A minibinder against an ABC transporter domain-containing protein

Target sequence, from the Terrabacteria group: MSIEVKHVTKHIRGVTILDDVSLSVSNGAIAAIAGPNGSGKTMLMRLIAGLITPDKGSVVVDGATIGIDRAFPESMGILIESPQFLSAYTGRMNLCLLASIRDKVGGEAIDKVLEEVGLRKDDKRPFRKYSLGMKQRLGLAAAVLESPSVLLLDEPSNALDRDGVRMLRRLILKERERGAAVLWACHDRELMESLSDEVYYLAEGHIDGHEIFAGRGLS

Starting binder, 91 residues: MKEVKKKAKKYVEKYVEDPEDKKKALDNIDTVIDVKGITSFEEFLKLVEKLYKKIKKKLGKKAVKKEKLLGIAAVLIPQLKNFALASFLLN

Predicted structure:
């Protein structure tokens, strides 16, 4: 089990944001979190990523308890909220900087992921001149760049046109095929249900439903 | 805690050239210091130095000034939503 959220409760300034939340995502599975804005979806993803800690319960990623065995998961890609990059640098240079942190991938992988998300590797424009759709595509590129074991995507279809949504489908399916555990939030119900193996319904900090879809058909 | 935050902000003001990146860094640095439990300015500088060395190795060829690289390092520290940075700086 790649992601296990076990009876997690989180309070922020005395307000309960998540209350006894449990879910799990297997390797090579796509799970969605569905629910309205303010239901706790982004907060739950932050907990799994190790960006905040639970007040009760635990989060286990790839066998490690987050906040006890490790501060952050060992192998994770995330796109939560608006992507952040250096405003004065090109998309390619931003990915080069990120790749240099752990030295696991080089220019060939960077160029490949740019192509996969539909961005030109030779685009001379700085990030601040990117359209919202281009910014989202660069965020997706960064999230998958190092072939993560776990992928967390919060509303990744935002700002994407129809071609962008087709790209996003291919990207998510490729990551699942590679064996990643994918947890995502998507307000587009048709897209969410067509891609996801299962859906957890989150309302006011509680899981109030869980739906499992039949195995993926060929597409 | 207040002293660390004040000194870190002065560092950002000094080394970050791009106004948009400077504003983002200033807006987020307090949260990063709190979340990571950075208790002294020396700890903050160690993170800057650690990241600077990685950036210099990749970008610091001929014409890039050290001060510019320190500014880039200072902007990247508040970007914890980028997992590579969070993992590198905190694990």
């Amino acid at each position: 089990m790649s992601i296990e959220v076990k009876h997690v409760t989180k309070h922020i300034r005395g307000v309960t944001i998540l209350d006894d939340v449990s879910l799990s995502v297997s390797n090579g599975a796509i799970a969605a979190i569905a629910g309205p804005n303010g239901s706790g979806k982004t907060m739950l993803m932050r907990l799994i990523a190790g960006l905040i800690t639970p007040d009760k319960g635990s989060v286990v990623v790839d066998g490690a308890t987050i906040g006890i065995d490790r501060a952050f998961p060992e192998s994770m890609g995330i796109l939560i909220e608006s992507p952040q990059f250096l405003s004065a640098y090109t998309g390619r240079m931003n990915l080069c900087l990120l790749a240099s942190i752990r030295d696991k991938v080089g220019g060939e992988a960077i160029d490949k992921v740019l192509e996969e998300v539909g961005l030109r590797k030779d685009d001379k424009r700085p990030f601040r001149k990117y359209s919202l759709g281009m910014k989202q595509r660069l965020g997706l590129a960064a999230a998958v760049l190092e072939s993560p074991s776990v992928l967390l995507l919060d509303e990744p279809s935002n700002a994407l046109d129809r071609d962008g949504v087709r790209m996003l489908r291919r990207l998510i399916l490729k990551e699942r095929e590679r064996g990643a555990a994918v947890l995502w939030a998507c307000h587009d119900r048709e897209l969410m249900e067509s891609l996801s193996d299962e859906v957890y319904y989150l309302a006011e900090g509680h899981i109030d439903g869980h739906e499992i879809f039949a195995g993926r058909g060929l597409s | 805690m207040k002293e660390v935050k004040k000194k870190a902000k002065k560092y950002v003001e000094k080394y970050v050239e791009d106004p948009e990146d400077k504003k983002k860094a200033l807006d987020n640095i307090d949260t990063v210091i709190d979340v990571k439990g950075i208790t002294s300015f020396e700890e903050f500088l160690k993170l800057v130095e650690k990241l600077y060395k990685k950036i210099k190795k990749k970008l610091g060829k001929k014409a890039v000034k050290k001060e510019k690289l320190l500014g880039i390092a200072a902007v990247l520290i508040p970007q914890l939503k980028n997992f590579a940075l969070a993992s590198f700086l905190l694990n």

The site combines a target helix carrying M93, L97, L98, I101 and R102 with target loops spanning R70 to E74 and S82 to Y89. Target L51, M76, I78, R128 and E146 also belong to it, so nonpolar side chains mix with charges and loop backbone. All structures and binding effects here are computed rather than measured, and may be mistaken.

Each trial modifies the parent, the best design up to that point. Residues belong to the binder unless marked as the target's.

1. K68E+I72L+F88W is predicted to be strongly deleterious. In the parent, helix 4 places I72 against target L86 and Y89, with K68 grazing the latter, while F88 in helix 5 rests on target I101. The variant cannot be placed reliably on the target. Altered packing or the charge reversal could be responsible, but their effects cannot be separated.

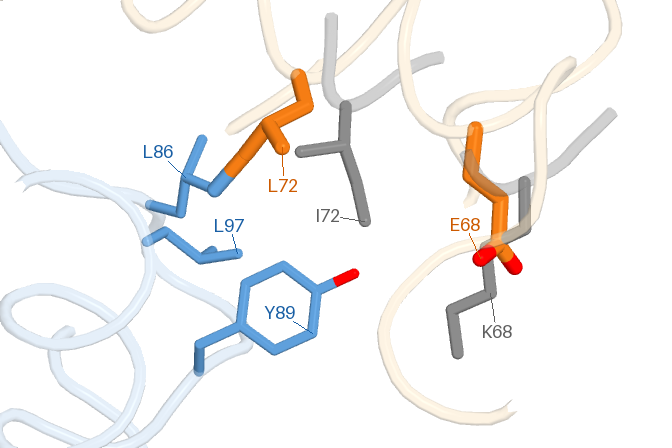
I72L and K68E near target L86, Y89 and L97, with old side chains in gray, new ones in orange and target residues in blue. These views use one predicted model apiece and draw its polar contacts as dashes; the discussion ignores those that don't recur across predictions.

2. K62L underperforms in silico and is dropped. The lysine, in a loop, has no lasting partner on the target, whereas leucine reaches target M93. This pairing of nonpolar side chains looks reasonable, and the contacts do not explain the decline.

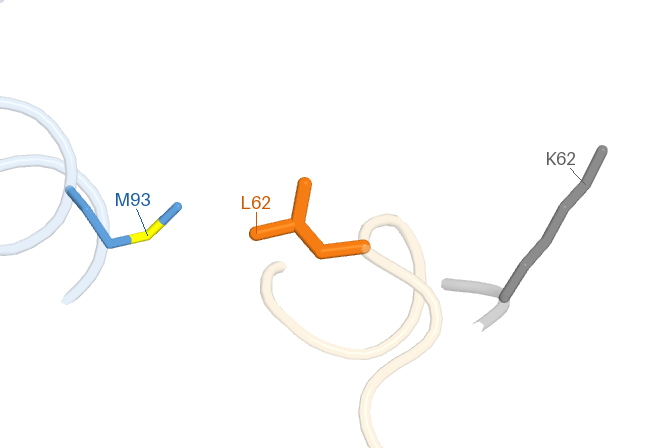
K62L beside target M93, with the old binder superimposed on the new pose.

3. With K24Y+N82Q+L85Y, the modelled interaction gets stronger, and the variant becomes the parent. In helix 5, Y85 keeps the leucine's contacts with target L98 and I101 and adds a hydrogen bond to target E146, as suits a ring tipped with a hydroxyl. In helix 4, residue 82 leaves target L98 to hydrogen-bond with the backbone of target Q84. Y24 in helix 2 also lies against that glutamine, where the lysine only skimmed target F85 and S87. The binder shifts as well, and Q79 gains a bond to the backbone of target Q84. No single substitution can take the credit.

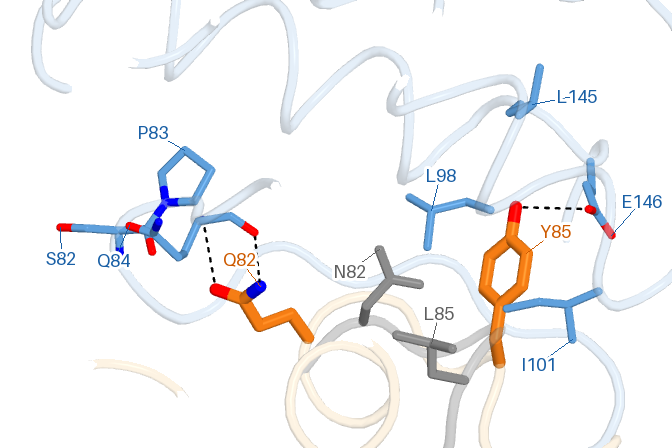
L85Y and N82Q among target Q84, L98, I101 and E146.

4. The modelled interface deteriorates sharply with K54L+I55H+A84V. In the parent's helix 3, K54 meets target S100 and I101, and I55 meets target L97. The loop residue A84 touches target M76 while its backbone bonds to target R102. A branched valine might crowd this spot, or histidine might suit the nonpolar contact poorly, but the variant yields no dependable complex in which to check.

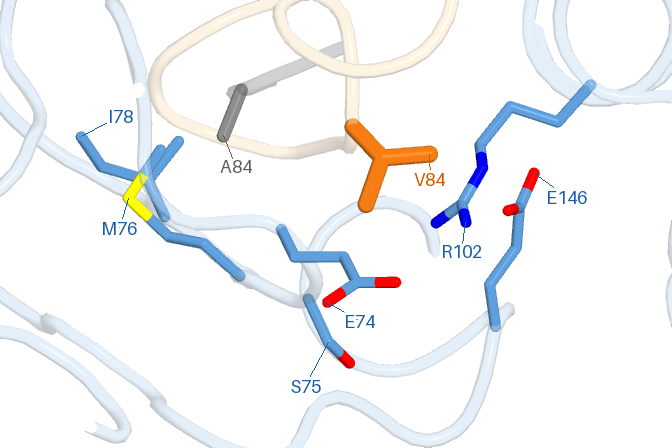
A84V with target M76, I78, R102 and E146.

5. D18W+L59V+N91L is inferior by the score, so the parent stays. All three positions lie in loops. W18 rests against target A88 and R128 but gives up the aspartate's salt bridge to that arginine. The shorter V59 hardly reaches target Y89, M93 and L97, which leucine covered. L91 contacts target I101 in place of the asparagine's hydrogen bonds to the backbone of target A71 and F72. Any of these losses could contribute.

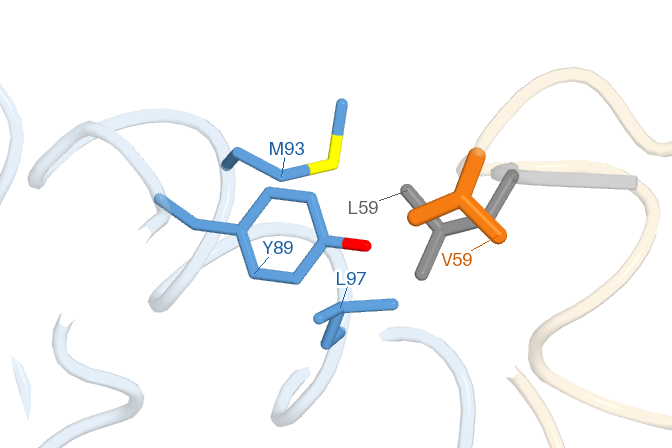
L59V beside target Y89, M93 and L97.

6. K58Y is predicted to be neutral and is not kept. This helix 3 position stays against target S100 and exchanges target L97 for C96. Elsewhere, K57 gains a salt bridge to target D103, and binder S87 loses a hydrogen bond to target R102. The gains and losses may simply balance.

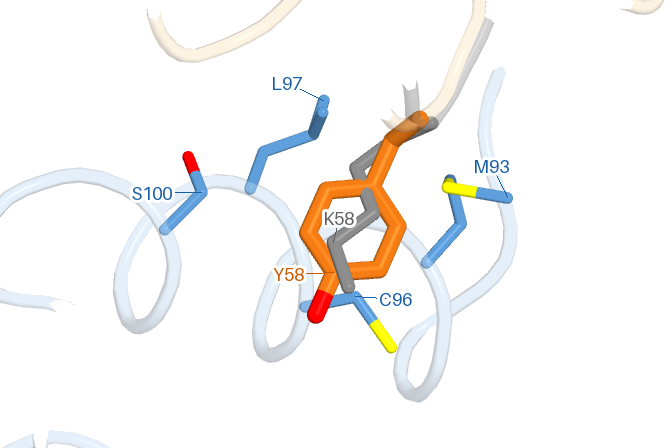
K58Y with target M93, C96, L97 and S100.

7. I72T leaves the modelled interaction about as strong as before, and the parent retains isoleucine. Threonine preserves this helix 4 contact with target L86 and replaces packing against target Y89 with a hydrogen bond. The site apparently accepts either branched side chain, perhaps because tyrosine offers both a ring and a polar group.

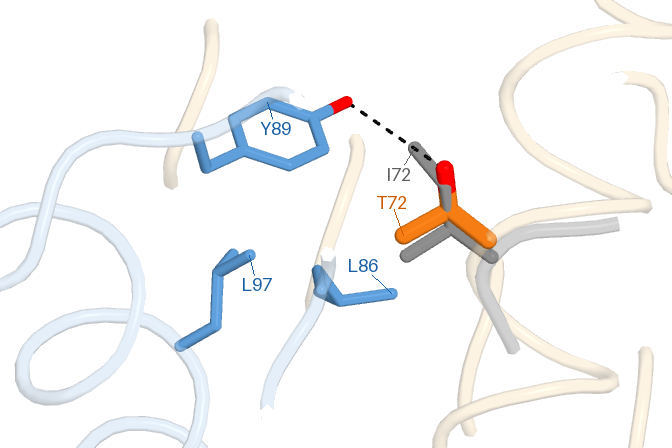
I72T near target L86, Y89 and L97.

8. F83Q performs on a par with the parent in silico and is not adopted. From helix 4, phenylalanine contacts target F85, L98 and A142, and glutamine keeps all but the alanine. Its methylene groups may supply enough surface, suggesting that an aromatic ring is dispensable despite the nonpolar surroundings.

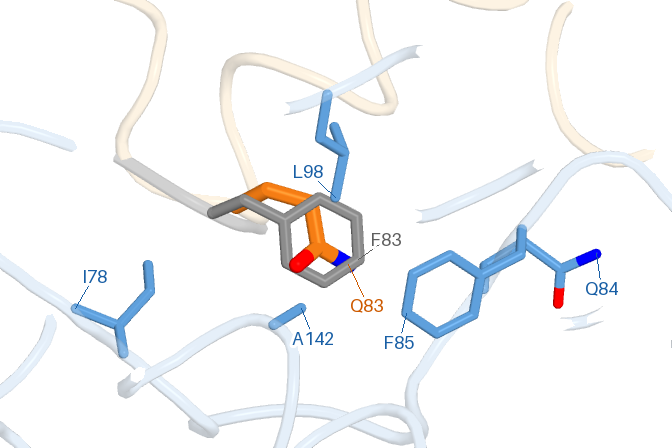
F83Q among target F85, L98 and A142.

9. D21Y+Y24Q+Q79E underperforms badly in silico, with no trustworthy placement on the target. All three parent residues engage the same target loop. From helix 2, D21 hydrogen-bonds to the backbone and side chain of target S87, and Y24 lies against target Q84. From helix 4, Q79 bonds to the backbone of target Q84. Tyrosine cannot copy aspartate's compact geometry, and glutamate lacks the amide's donor group, so disruption of this network is plausible, although individual blame cannot be assigned.

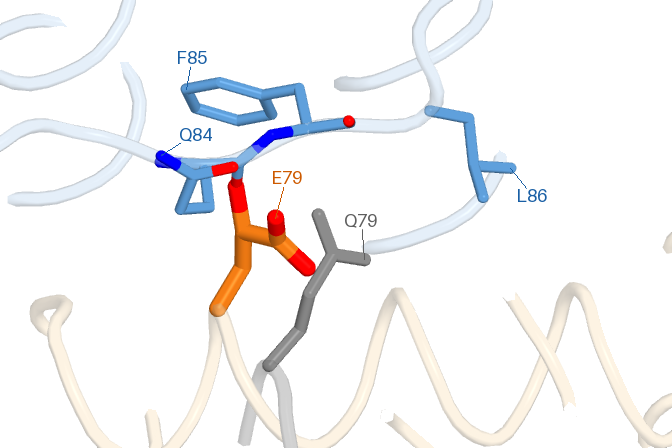
Q79E beside target Q84, F85 and L86.

10. K81V+F83I+S87Q makes the modelled interaction much weaker. In the parent, K81 in helix 4 touches target L51 and pairs with target E81, F83 sits among target F85, L98 and A142, and binder S87 in helix 5 bonds to target R102 and the backbone of target E74. The variant's bound arrangement is uncertain. Placing β-branched residues close together in helix 4 may be costly, as may disturbing the polar contacts.

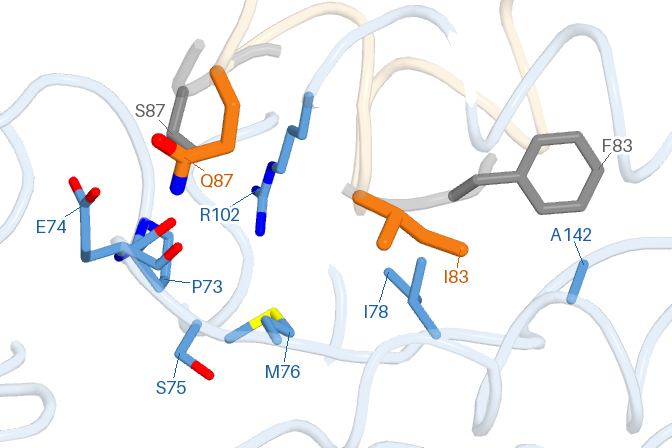
F83I and S87Q near target E74, M76, R102 and A142, with the variant superimposed on the parent's pose.

11. The modelled interface is of essentially equal quality after L89M, which is set aside. Leucine in helix 5 touches target I101, whereas methionine finds no persistent partner. That contact therefore seems to contribute little.

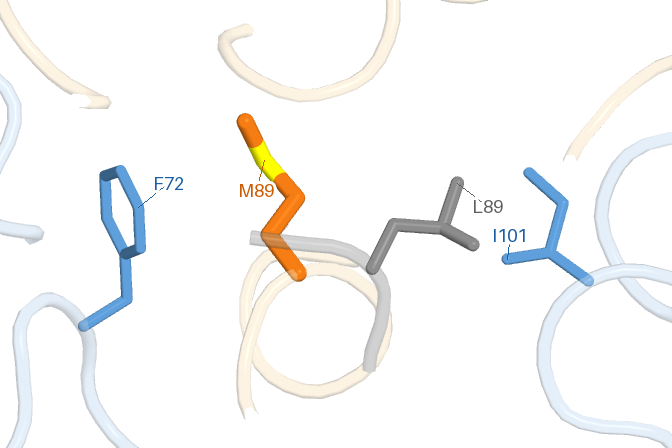
L89M with target F72 and I101.

12. K54E+K58M+K68Y is far inferior by the score. The helix 3 lysines lie along the target helix, K54 at target S100 and I101 and K58 at target L97 and S100, while K68 only brushes target Y89. No reliable complex emerges for the variant. Removing positive charges and adding a negative one in the region of target D103 could be unfavorable, though trial 6 suggests that position 58 alone needs no charge.

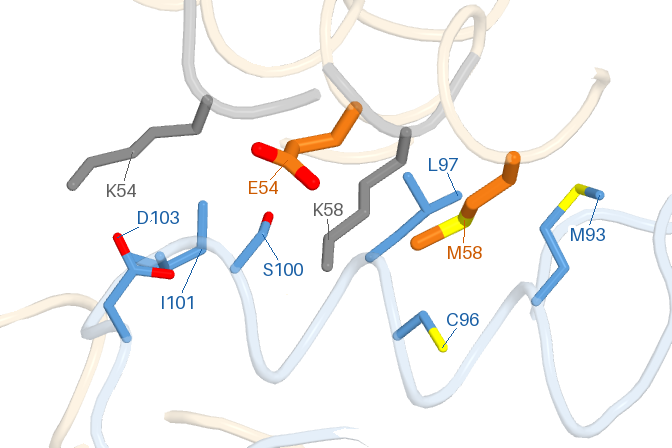
K58M and K54E with target L97, S100, I101 and D103.

13. L90E is predicted to be beneficial and is carried forward. Leucine at the end of helix 5 touched only target F72. Glutamate keeps that contact, extends it to target A71, and hydrogen-bonds to the backbone of both. A carboxylate suits exposed backbone NH groups, which probably explains the gain, even though binder S87 loses its bonds to target E74 and R102.

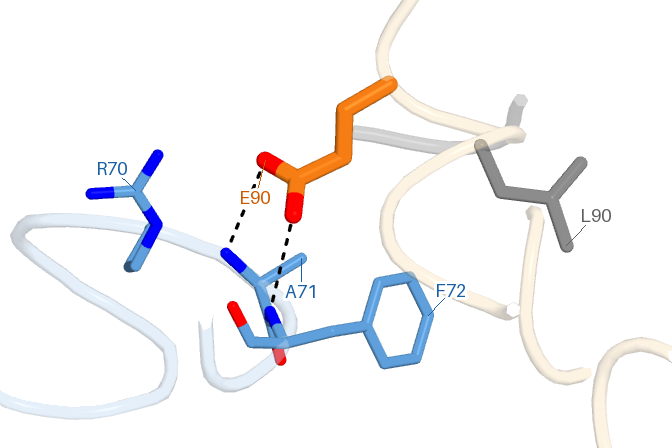
L90E beside target R70, A71 and F72.

14. With Q79H, the modelled interaction gets weaker, and glutamine stays. Histidine retains the bond to the backbone of target Q84 and adds packing against target Q84 and F85. However, nearby Q82 loses its bond to the backbone of target S82. The rigid ring may disturb its neighbor enough to outweigh the added contact.

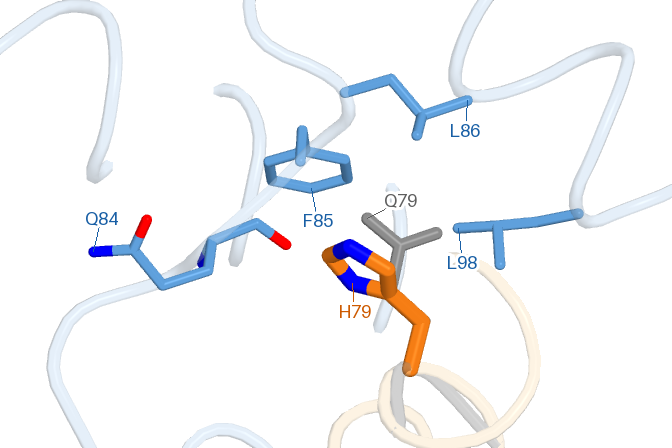
Q79H with target Q84, F85, L86 and L98.

15. Y85S causes the modelled interface to deteriorate severely. Tyrosine lies against target L98, I101, R102 and E146 and hydrogen-bonds to the glutamate, whereas serine scarcely reaches any of them. Adjacent A84 also loses contact with target M76 and I78. A hydroxyl alone seems insufficient without the ring that fills the space and delivers it to its partner.

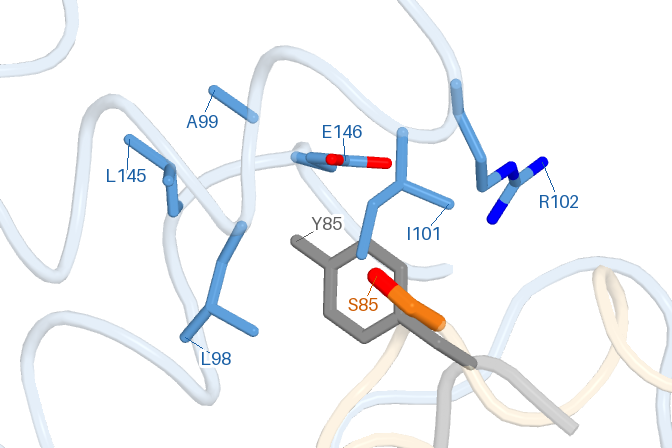
Y85S among target L98, I101, R102 and E146.

16. L51A, in the binder's helix 3, greatly underperforms the parent in silico. The leucine only grazes target I101 and alanine makes no stable contact, so direct interactions explain little. Yet Y85 loses its bond to target E146 and its packing against target I101, and A84 loses its backbone bond to target R102. Binder L51 may therefore brace the structure that presents these residues.

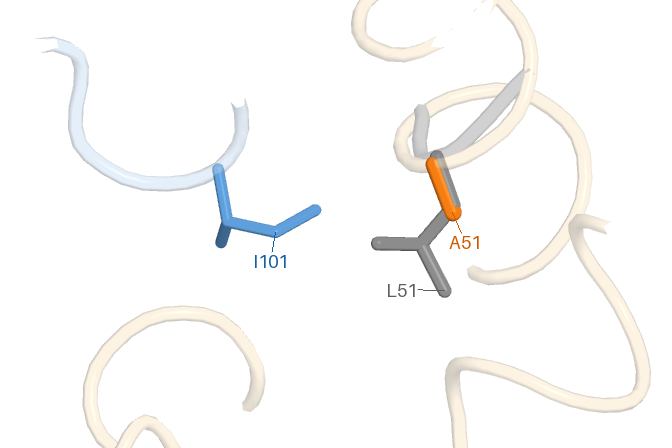
Binder substitution L51A near target I101.

17. K81F is superior by the score and is retained. In this parent, the lysine touches target L51 but lacks its earlier salt bridge. Phenylalanine spans target L51 and F72, and binder V35 also comes against target L51. The aromatic ring probably completes a small hydrophobic cluster that a charged side chain serves less well.

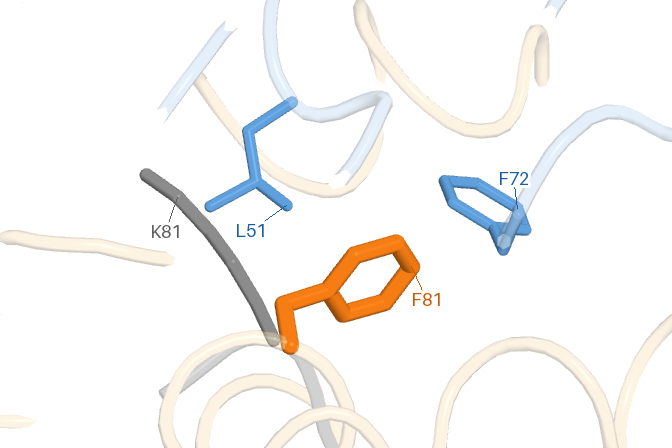
K81F beside target L51 and F72.

The best design overall carries K24Y+K81F+N82Q+L85Y+L90E. It far outperforms the starting binder in silico, and its interface is predicted with confidence.

Final sequence: MKEVKKKAKKYVEKYVEDPEDKKYALDNIDTVIDVKGITSFEEFLKLVEKLYKKIKKKLGKKAVKKEKLLGIAAVLIPQLFQFAYASFLEN

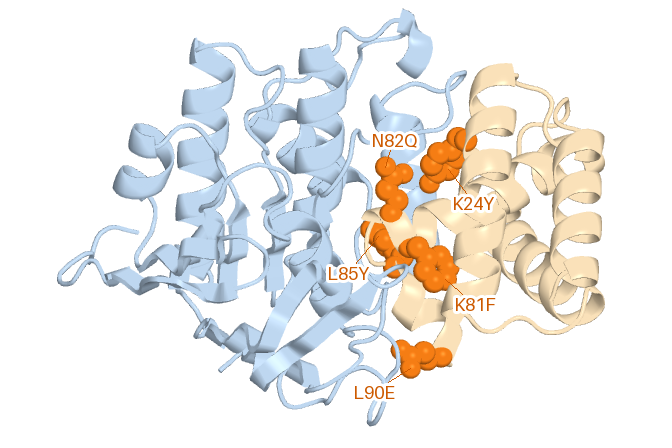
The final complex, with the target in pale blue, the binder in pale orange and the side chains that differ from the start as orange spheres.

The predictions favor a binder that covers this target's nonpolar patches and hydrogen-bonds to its loop backbone. The clearest preferences are tyrosine at 85, reaching past target L98 and I101 to target E146; phenylalanine at 81, against target L51 and F72; and glutamate at 90, at the backbone of target A71 and F72. Glutamine is preferred to histidine at 79. D21, Y24 and Q82 join it along the target loop from S82 to S87, although their separate contributions are untested. Positions 58, 72, 83 and 89 each tolerate the single substitution tried there, without predicted gain.

The predictions argue against shrinking Y85 or binder L51, even though the latter hardly meets the target, and against leucine at 62. Combined substitutions that alter the contacts of D21, K54, L59 or A84 also fare poorly, though the evidence against any one of them is less certain.